# Mutating a minibinder against a DUF4442 domain-containing protein

The surface this binder covers is a mostly helical patch on a bacterial DUF4442 domain-containing protein. Valine, methionine, phenylalanine and tryptophan side chains lie there among polar and positively charged neighbors.

Target sequence: MASELNPEHIAYIQKNFTNSVKFRMAMFNMLPMGWLSGMKVTELNDQQCSVTVPYKRWNKNPFRSTFWAVLGMAAEMSSGALLVMYTHKQKPSVAMLVADCKGEFHKKATDVTTFTCKDAAKIKAAILETMETGEGVLIPCQMEGHNQAGELVAKFSFTWSVKARSK

Starting binder, 78 residues: SMTMREAYEQLYQALWDNADADKATMLAIVRKYAKKIAAIAAGPQTEEDRRELGKATLFIVGFLEDNLGISVEDFLAQ

In silico complex, binder last:
């Protein structure tokens, strides 16, 4: 095993992403749409990531619910934050791109929606694989969005394509 | 003299360095730099200063509302 992930870089992302001030300030520069939505990371560890997105004017569709694309962005971030956690400042760097997604909508989202992706182990394994082989790896990730009462609002899946850059 | 970009960058760094501080501390930082930004906006500005004003304003509004729970209206009333 030529590559092991540096735990200091993992811990740095876990700490800074779950600090809502730092996370949202970083989003202003890195993903302005995410900053505009008010999205926050509430949990980021070796098992899962949880992302919240509020019910607010900028996030609403004309039917008084959260716009599906805002839900999708928060859902994507719950897997994307895990990818960043395992790739930030690691060697080699890893290119990543969403290959496909699917959304299922179960209930109007009219308060804070929380998306949780529990695929951290799968993501870590895929990152180590592409770092070892240099080949592209597809990572199917799933996440559920729940409202403040704990009711299922939406489910998403995102398939990520990752590939370690050449040395 | 300080540019709009420099004022924004100083604000950003000050909030980053105080991200674990209480609401009153972070609000004081925002007020300090909002005054500096207003002073720059009241004087001669380059085109870059004008574009950076828009960015700084958007940042401050979002920080106040989403991180501190303070409306722009309430902030400006003080």
């Amino acid at each position: 095993m030529a590559s092991e992930l540096n735990p200091e870089h993992i811990a740095y992302i876990q700490k800074n992403f779950t600090n809502s001030v730092k996370f949202r300030m970083a989003m202003f520069n890195m993903l302005p749409m995410g900053w505009l939505s008010g999205m926050k990371v509430t949990e980021l560890n070796d098992q899962q990531c949880s992302v919240t997105v509020p019910y607010k004017r900028w996030n609403k569709n004309p039917f008084r619910s959260t716009f599906w694309a805002v839900l999708g962005m928060a859902a994507e971030m719950s897997s994307g934050a895990l990818l960043v956690m395992y790739t930030h400042k690691q060697k080699p760097s890893v290119a990543m791109l969403v290959a496909d997604c699917k959304g299922e909508f179960h209930k109007k989202a009219t308060d804070v929606t929380t998306f949780t992706c529990k695929d951290a182990a799968k993501i870590k394994a895929a990152i180590l694989e592409t770092m070892e082989t240099g080949e592209g790896v597809l990572i199917p990730c799933q996440m559920e969005g729940h409202n403040q009462a704990g009711e299922l609002v939406a489910k998403f899946s995102f398939t990520w394509s990752v590939k370690a850059r050449s040395k | 003299s300080m540019t709009m970009r420099e004022a924004y960058e100083q604000l950003y760094q000050a909030l980053w360095d105080n991200a674990d501080a209480d609401k009153a501390t972070m609000l004081a930082i925002v007020r300090k730099y909002a005054k500096k930004i207003a002073a720059i906006a009241a004087g001669p500005q380059t085109e870059e200063d004008r574009r950076e004003l828009g960015k700084a304003t958007l940042f401050i509004v979002g920080f106040l509302e989403d991180n501190l729970g303070i409306s722009v209206e309430d902030f400006l009333a003080q």

All structures and binding outcomes here are computed, and none has been checked by experiment.

The binder starts with helices 1 and 3 against target V21, M25 and F28, with target K22, R24 and W35 alongside. Each variant is made from the baseline, meaning the best design so far, and compared with it. Target residues are always labeled as such, and the rest belong to the binder.

## Y12V/D66Y/N67K

In helix 1, Y12 rests on target M25 and hydrogen-bonds to the backbone of target M25 and A26. In helix 3, D66 forms salt bridges with target R24 and K56, while N67 grazes target S20, V21 and R24. The predicted change in binding is a large decrease. No reliable bound arrangement emerges. Losing hydrogen bonds and an acid while adding a lysine near basic residues could explain this, but no single mutation can be blamed.

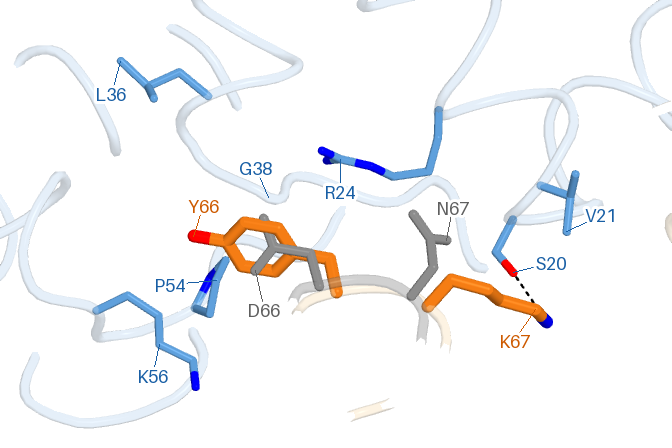
D66Y and N67K near target S20, V21, R24 and K56, with old side chains gray, new ones orange and target residues blue. Here and below, any dashes link polar atoms that lie close in one sampled model; the description keeps to bonds found in a majority of the models.

## D20H

D20, in the loop after helix 1, hydrogen-bonds to target N19. The binder bearing D20H is predicted to stick about as well as the baseline. Histidine keeps that bond, which suggests either polar side chain can serve. D20 stays.

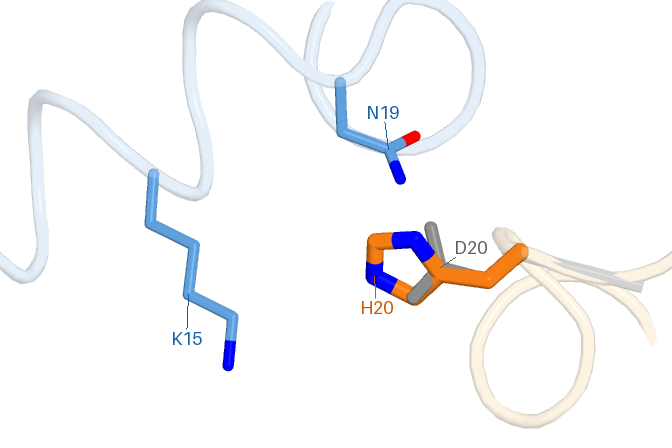
D20H beside target K15 and N19.

## M26F/F59V/D66E

M26 in helix 2 brushes target V21, F59 in helix 3 lies against target M25 and F28, and D66 pairs with target R24 and K56. Computed affinity turns out lower. F26 settles against target V21, but V59 and F63 both lose target M25, and E66 keeps its salt bridge only to target K56. Thinner hydrophobic packing is a plausible cause, though the mutations are not separated.

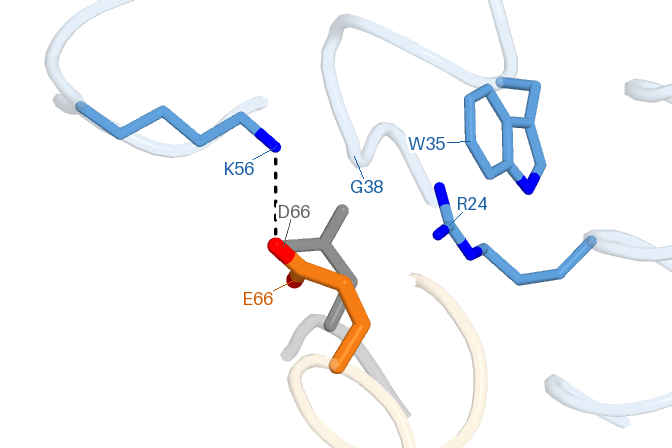
D66E among target R24, W35, G38 and K56.

## M26L/K55Y/N67E

M26 and N67 make only glancing contact around target V21, and K55 in helix 3 leans on target F28. Predicted binding shows essentially no change. E67 gains a hydrogen bond to target S20, packing against target S20 and V21, and a salt bridge to target R24. However, Y55 hardly reaches target F28, and F63 loses target M25. Gains and losses may cancel, and nothing is carried forward.

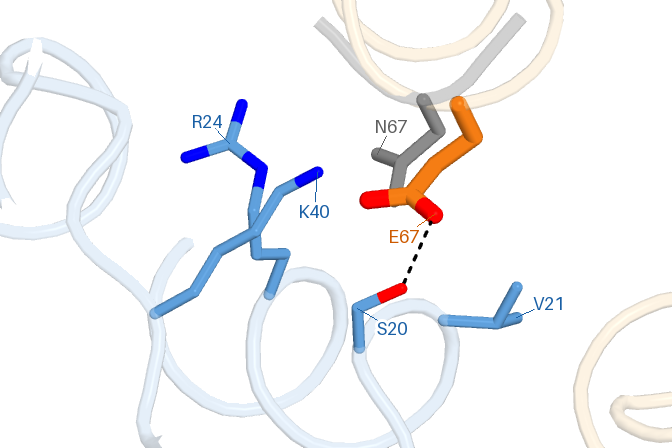
N67E with target S20, V21, R24 and K40.

## W16Y/F59V/N67W

W16 in helix 1 covers target K22 and M25, F59 covers target M25 and F28, and N67 skims target S20, V21 and R24. This variant is predicted to stick far worse than the baseline. W67 hydrogen-bonds to target S20 and meets target V21, but neither Y16 nor V59 reaches target M25. Uncovering that methionine probably costs more than the new contacts return.

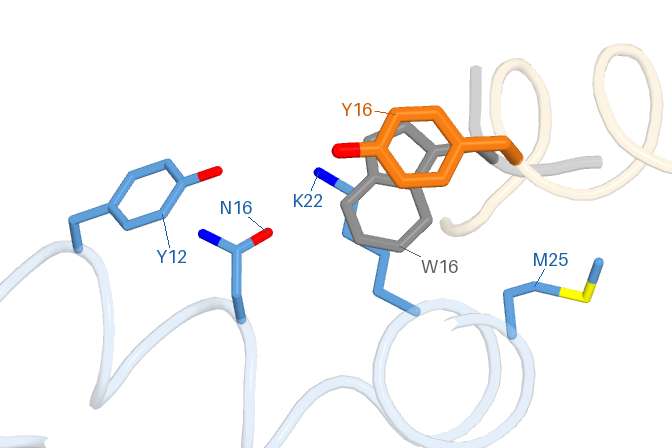
W16Y near target Y12, N16, K22 and M25.

## Y12L

Y12 lies on target M25 and bonds to the backbone of target M25 and A26. Modeled affinity following Y12L turns out about unchanged, so tyrosine stays. Leucine still contacts target M25, although the hydrogen bonds disappear and L15 and F63 lose that methionine. A suitably shaped hydrophobic side chain can apparently stand in for tyrosine in this background.

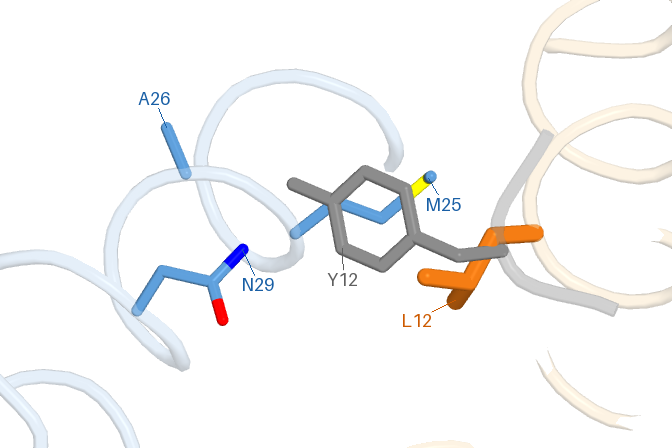
Y12L beside target M25, A26 and N29.

## N67Y

N67 sits just within reach of target S20, V21 and R24. The predicted binding change for N67Y is negligible. Tyrosine makes firmer contact with target V21, but extra bulk at this edge seems to add little, and the mutation is not kept.

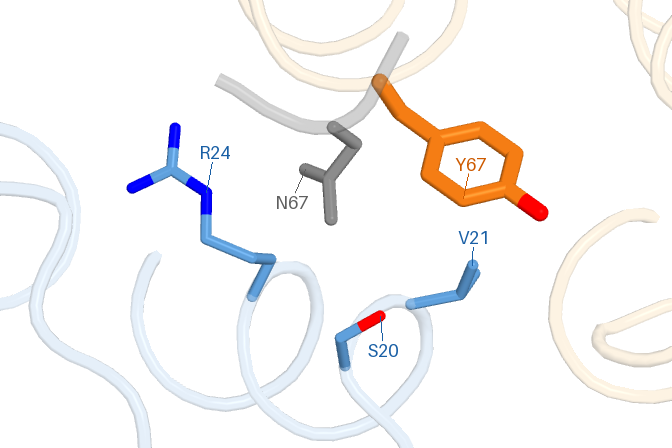
N67Y beside target S20, V21 and R24.

## F59Y

F59 presses against target M25 and F28, and tyrosine adds only a hydroxyl. The binder bearing F59Y is expected to hold the target less well than the baseline. The ring keeps both partners, but Y12 loses its backbone hydrogen bonds and F63 loses target M25. The polar group may fit poorly in this greasy spot and displace its neighbors.

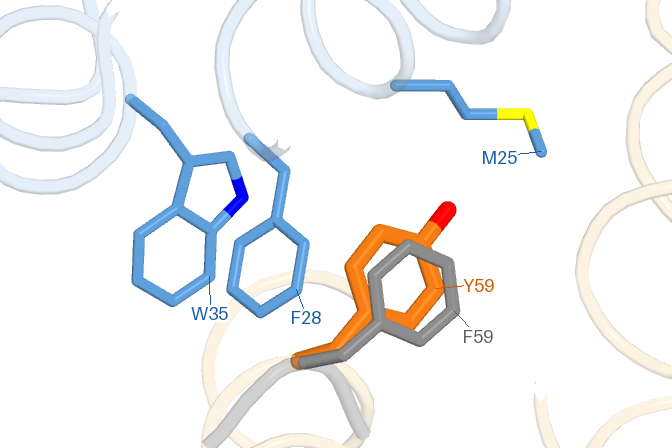
F59Y with target M25, F28 and W35.

## S71T

S71 lies in the loop after helix 3 and has no persistent contact with the target. Computed affinity following S71T turns out higher, and this variant becomes the baseline. T71 has no persistent contact either, so the contacts do not explain the gain. A beta-branched side chain might steady the loop, but that is conjecture.

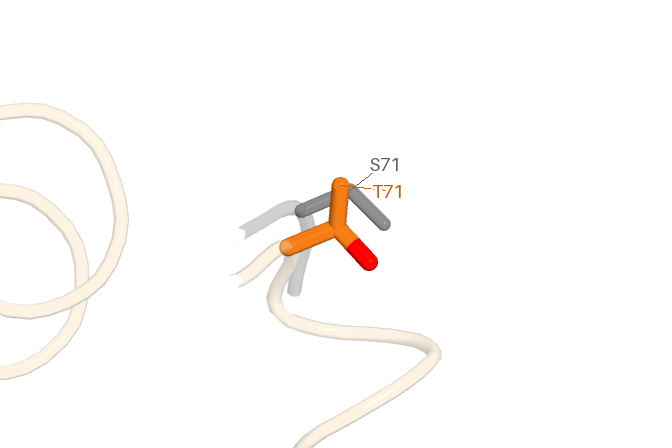
S71T, with no target residue close enough to draw.

## Y12I/W16H/M26Q

Y12 engages target M25 and A26, W16 lies over target K22 and M25, and M26 now rests on target V21. The predicted effect on binding is a decrease. I12 and H16 keep their packing partners, but the tyrosine's hydrogen bonds go and Q26 only brushes target V21. Y8 also loses target F28 and N29, and L15 loses target M25. New contacts from F59 to target W35 and from D66 to target G38 and K40 suggest a shift at the expense of helix 1.

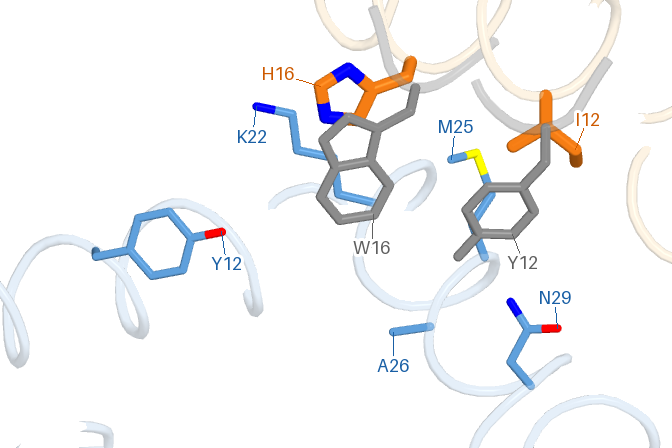
W16H and Y12I near target K22, M25, A26 and N29.

## A19I/F59Y/F63D

Loop residue A19 tucks against target V21 and K22. In helix 3, F59 meets target M25 and F28, and F63 meets target V21 and M25. This binder is predicted to stick far worse than the baseline, and it has no dependable placement on the target. F59Y is already unfavorable alone. A charge facing hydrophobic residues and crowding at position 19 could each add to the damage.

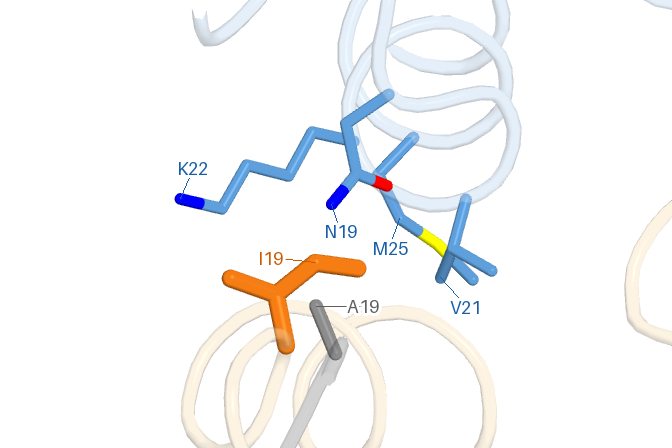
A19I among target N19, V21, K22 and M25.

## E73A

E73, in helix 4, makes no lasting contact with the target. Modeled affinity following E73A comes out higher, so it joins S71T in the baseline. Alanine also stays off the interface. It generally favors helices, which might help here, but no direct contact accounts for the result.

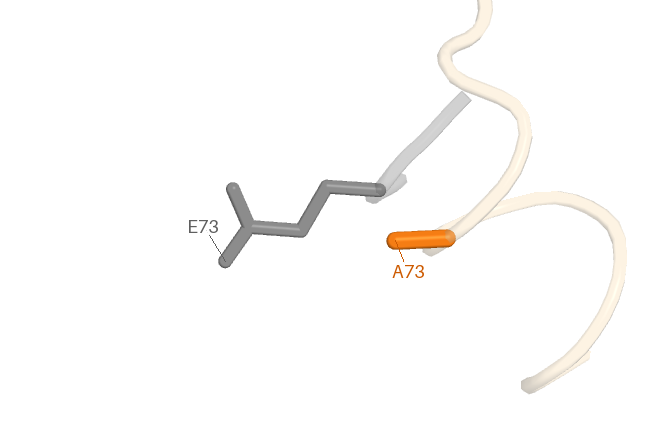
E73A, with no target residue near enough to show.

## Y12I

Y12 still contacts target M25 and bonds to the backbone of target M25 and A26. The predicted binding change for Y12I alone is a large decrease. I12 touches target M25 without those bonds. Y8 loses its hydrogen bond to target N29, F63 loses target M25 and N67 loses target V21, although M26 and D66 gain contacts.

Leucine also lacks the hydroxyl and is tolerated, so missing hydrogen bonds cannot be the whole explanation. Isoleucine's beta branch may suit this helical site less well, though the two variants come from different baselines.

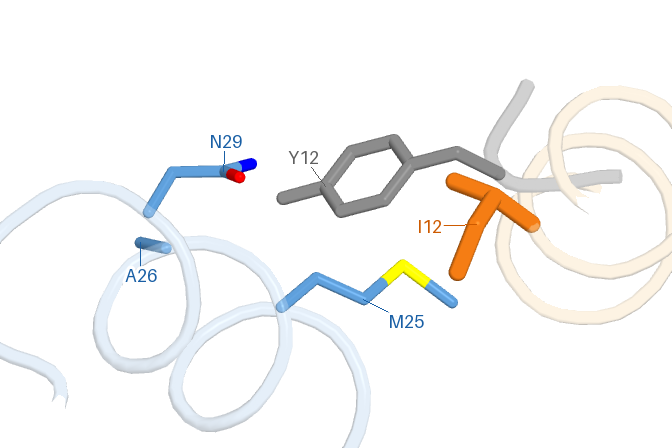
Y12I beside target M25, A26 and N29.

## V61A/E65R/N67H

All three positions are in helix 3. V61 and E65 have no stable target contacts, while N67 now sits against target V21. The binder bearing these mutations is predicted to stick better than the baseline, and all three are carried forward.

H67 lies against target V21 and R24, and Y12 gains packing with target N29. A61 stays off the target, and R65 comes close to target R24, a normally repulsive pairing. Broader packing may outweigh that repulsion, but the credit belongs to the set.

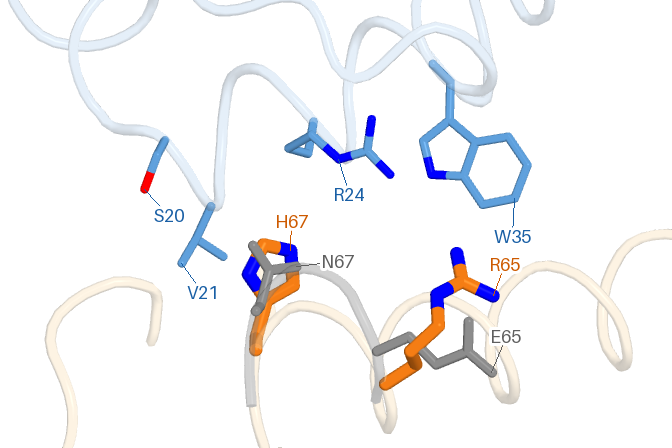
N67H and E65R near target S20, V21, R24 and W35.

## Y12A

Y12 now spans target M25 and N29 while keeping its backbone hydrogen bonds. Computed affinity following Y12A turns out much lower. Alanine scarcely reaches target M25, and F63 loses that residue. A methyl group is probably too small to fill the space that tyrosine or leucine occupies.

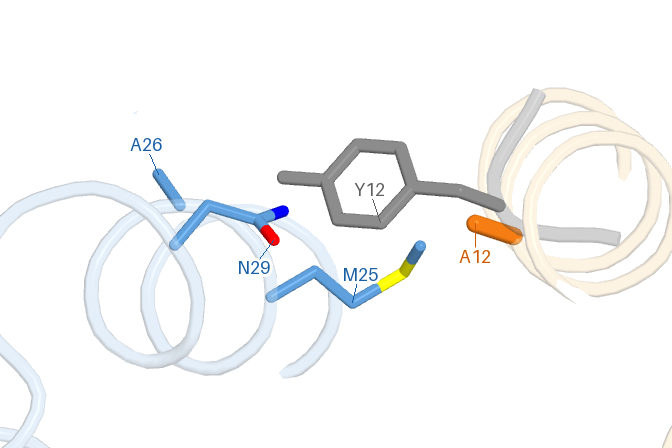
Y12A beside target M25, A26 and N29.

## F59T

F59 bridges target M25 and F28. Predicted binding drops steeply with F59T. Threonine retains only a faint touch on target F28. Y8 also loses target F28, and Y12 loses its bond to target A26 and its packing with target N29. The phenyl ring appears to help seat helix 1 as well as making its own contacts.

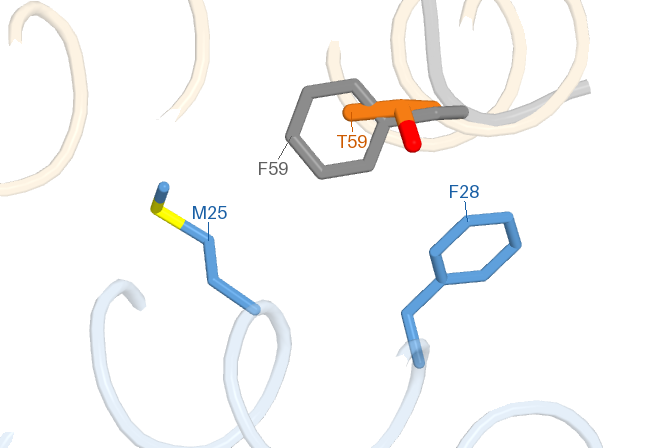
F59T facing target M25 and F28.

## Y8Q/K55R/F59D

Y8, K55 and F59 all touch target F28. Y8 also hydrogen-bonds to target N29, and F59 reaches target M25. This variant is expected to stick far worse than the baseline. The complex is too uncertain for its contacts to be read. Stripping aromatic rings from around target F28 and placing an acid there is a likely cause, though the individual effects are unknown.

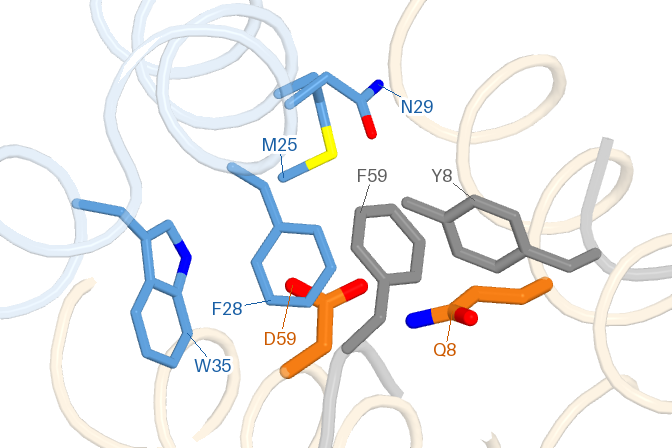
F59D and Y8Q with target M25, F28, N29 and W35.

## L15E

L15, in helix 1, nestles against target M25. Modeled affinity following L15E turns out far lower. Glutamate touches target V21 and M25, but F63 loses both, Y12 loses target N29, and R65 approaches the like charge of target K56. Burying a carboxylate against nonpolar side chains probably costs more than its contacts are worth.

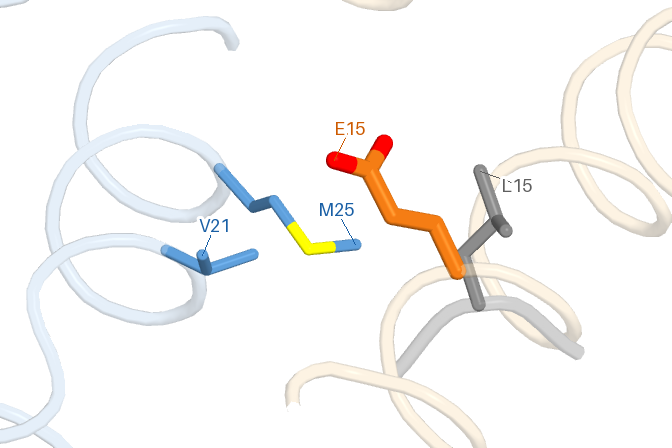
L15E facing target V21 and M25.

## The resulting design

The best design is V61A/E65R/N67H/S71T/E73A. It has a confidently modeled interface and is predicted to bind far better than the starting binder.

Final sequence: SMTMREAYEQLYQALWDNADADKATMLAIVRKYAKKIAAIAAGPQTEEDRRELGKATLFIAGFLRDHLGITVADFLAQ

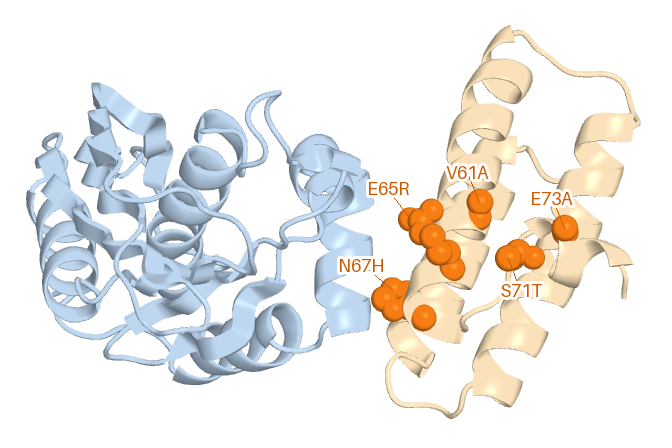
The whole final complex, with the target pale blue, the binder pale orange and side chains that differ from the start as orange spheres.

## What this target wants from a binder

The predictions favor a continuous hydrophobic cover over target V21, M25 and F28. Y12, L15, W16, F59 and F63 surround target M25, while Y8, K55, L58 and F59 gather around target F28. Single mutations support phenylalanine at 59, nonpolar leucine at 15, and tyrosine at 12, where leucine is tolerated in the starting background. The case for aromatics at 8, 16 and 63 and a small residue at 19 rests on contacts and combined mutations, so it is less certain.

The rim looks more permissive. Aspartate or histidine at 20 can bond to target N19, D66 complements target R24, and position 67 accepts several side chains, with histidine in the best design. T71 and A73 improve predicted binding without steady target contacts, so positions outside the interface deserve attention too.

The predictions argue against alanine or isoleucine at 12, smaller or more polar side chains at 59, and charges facing the hydrophobic center, especially around target M25.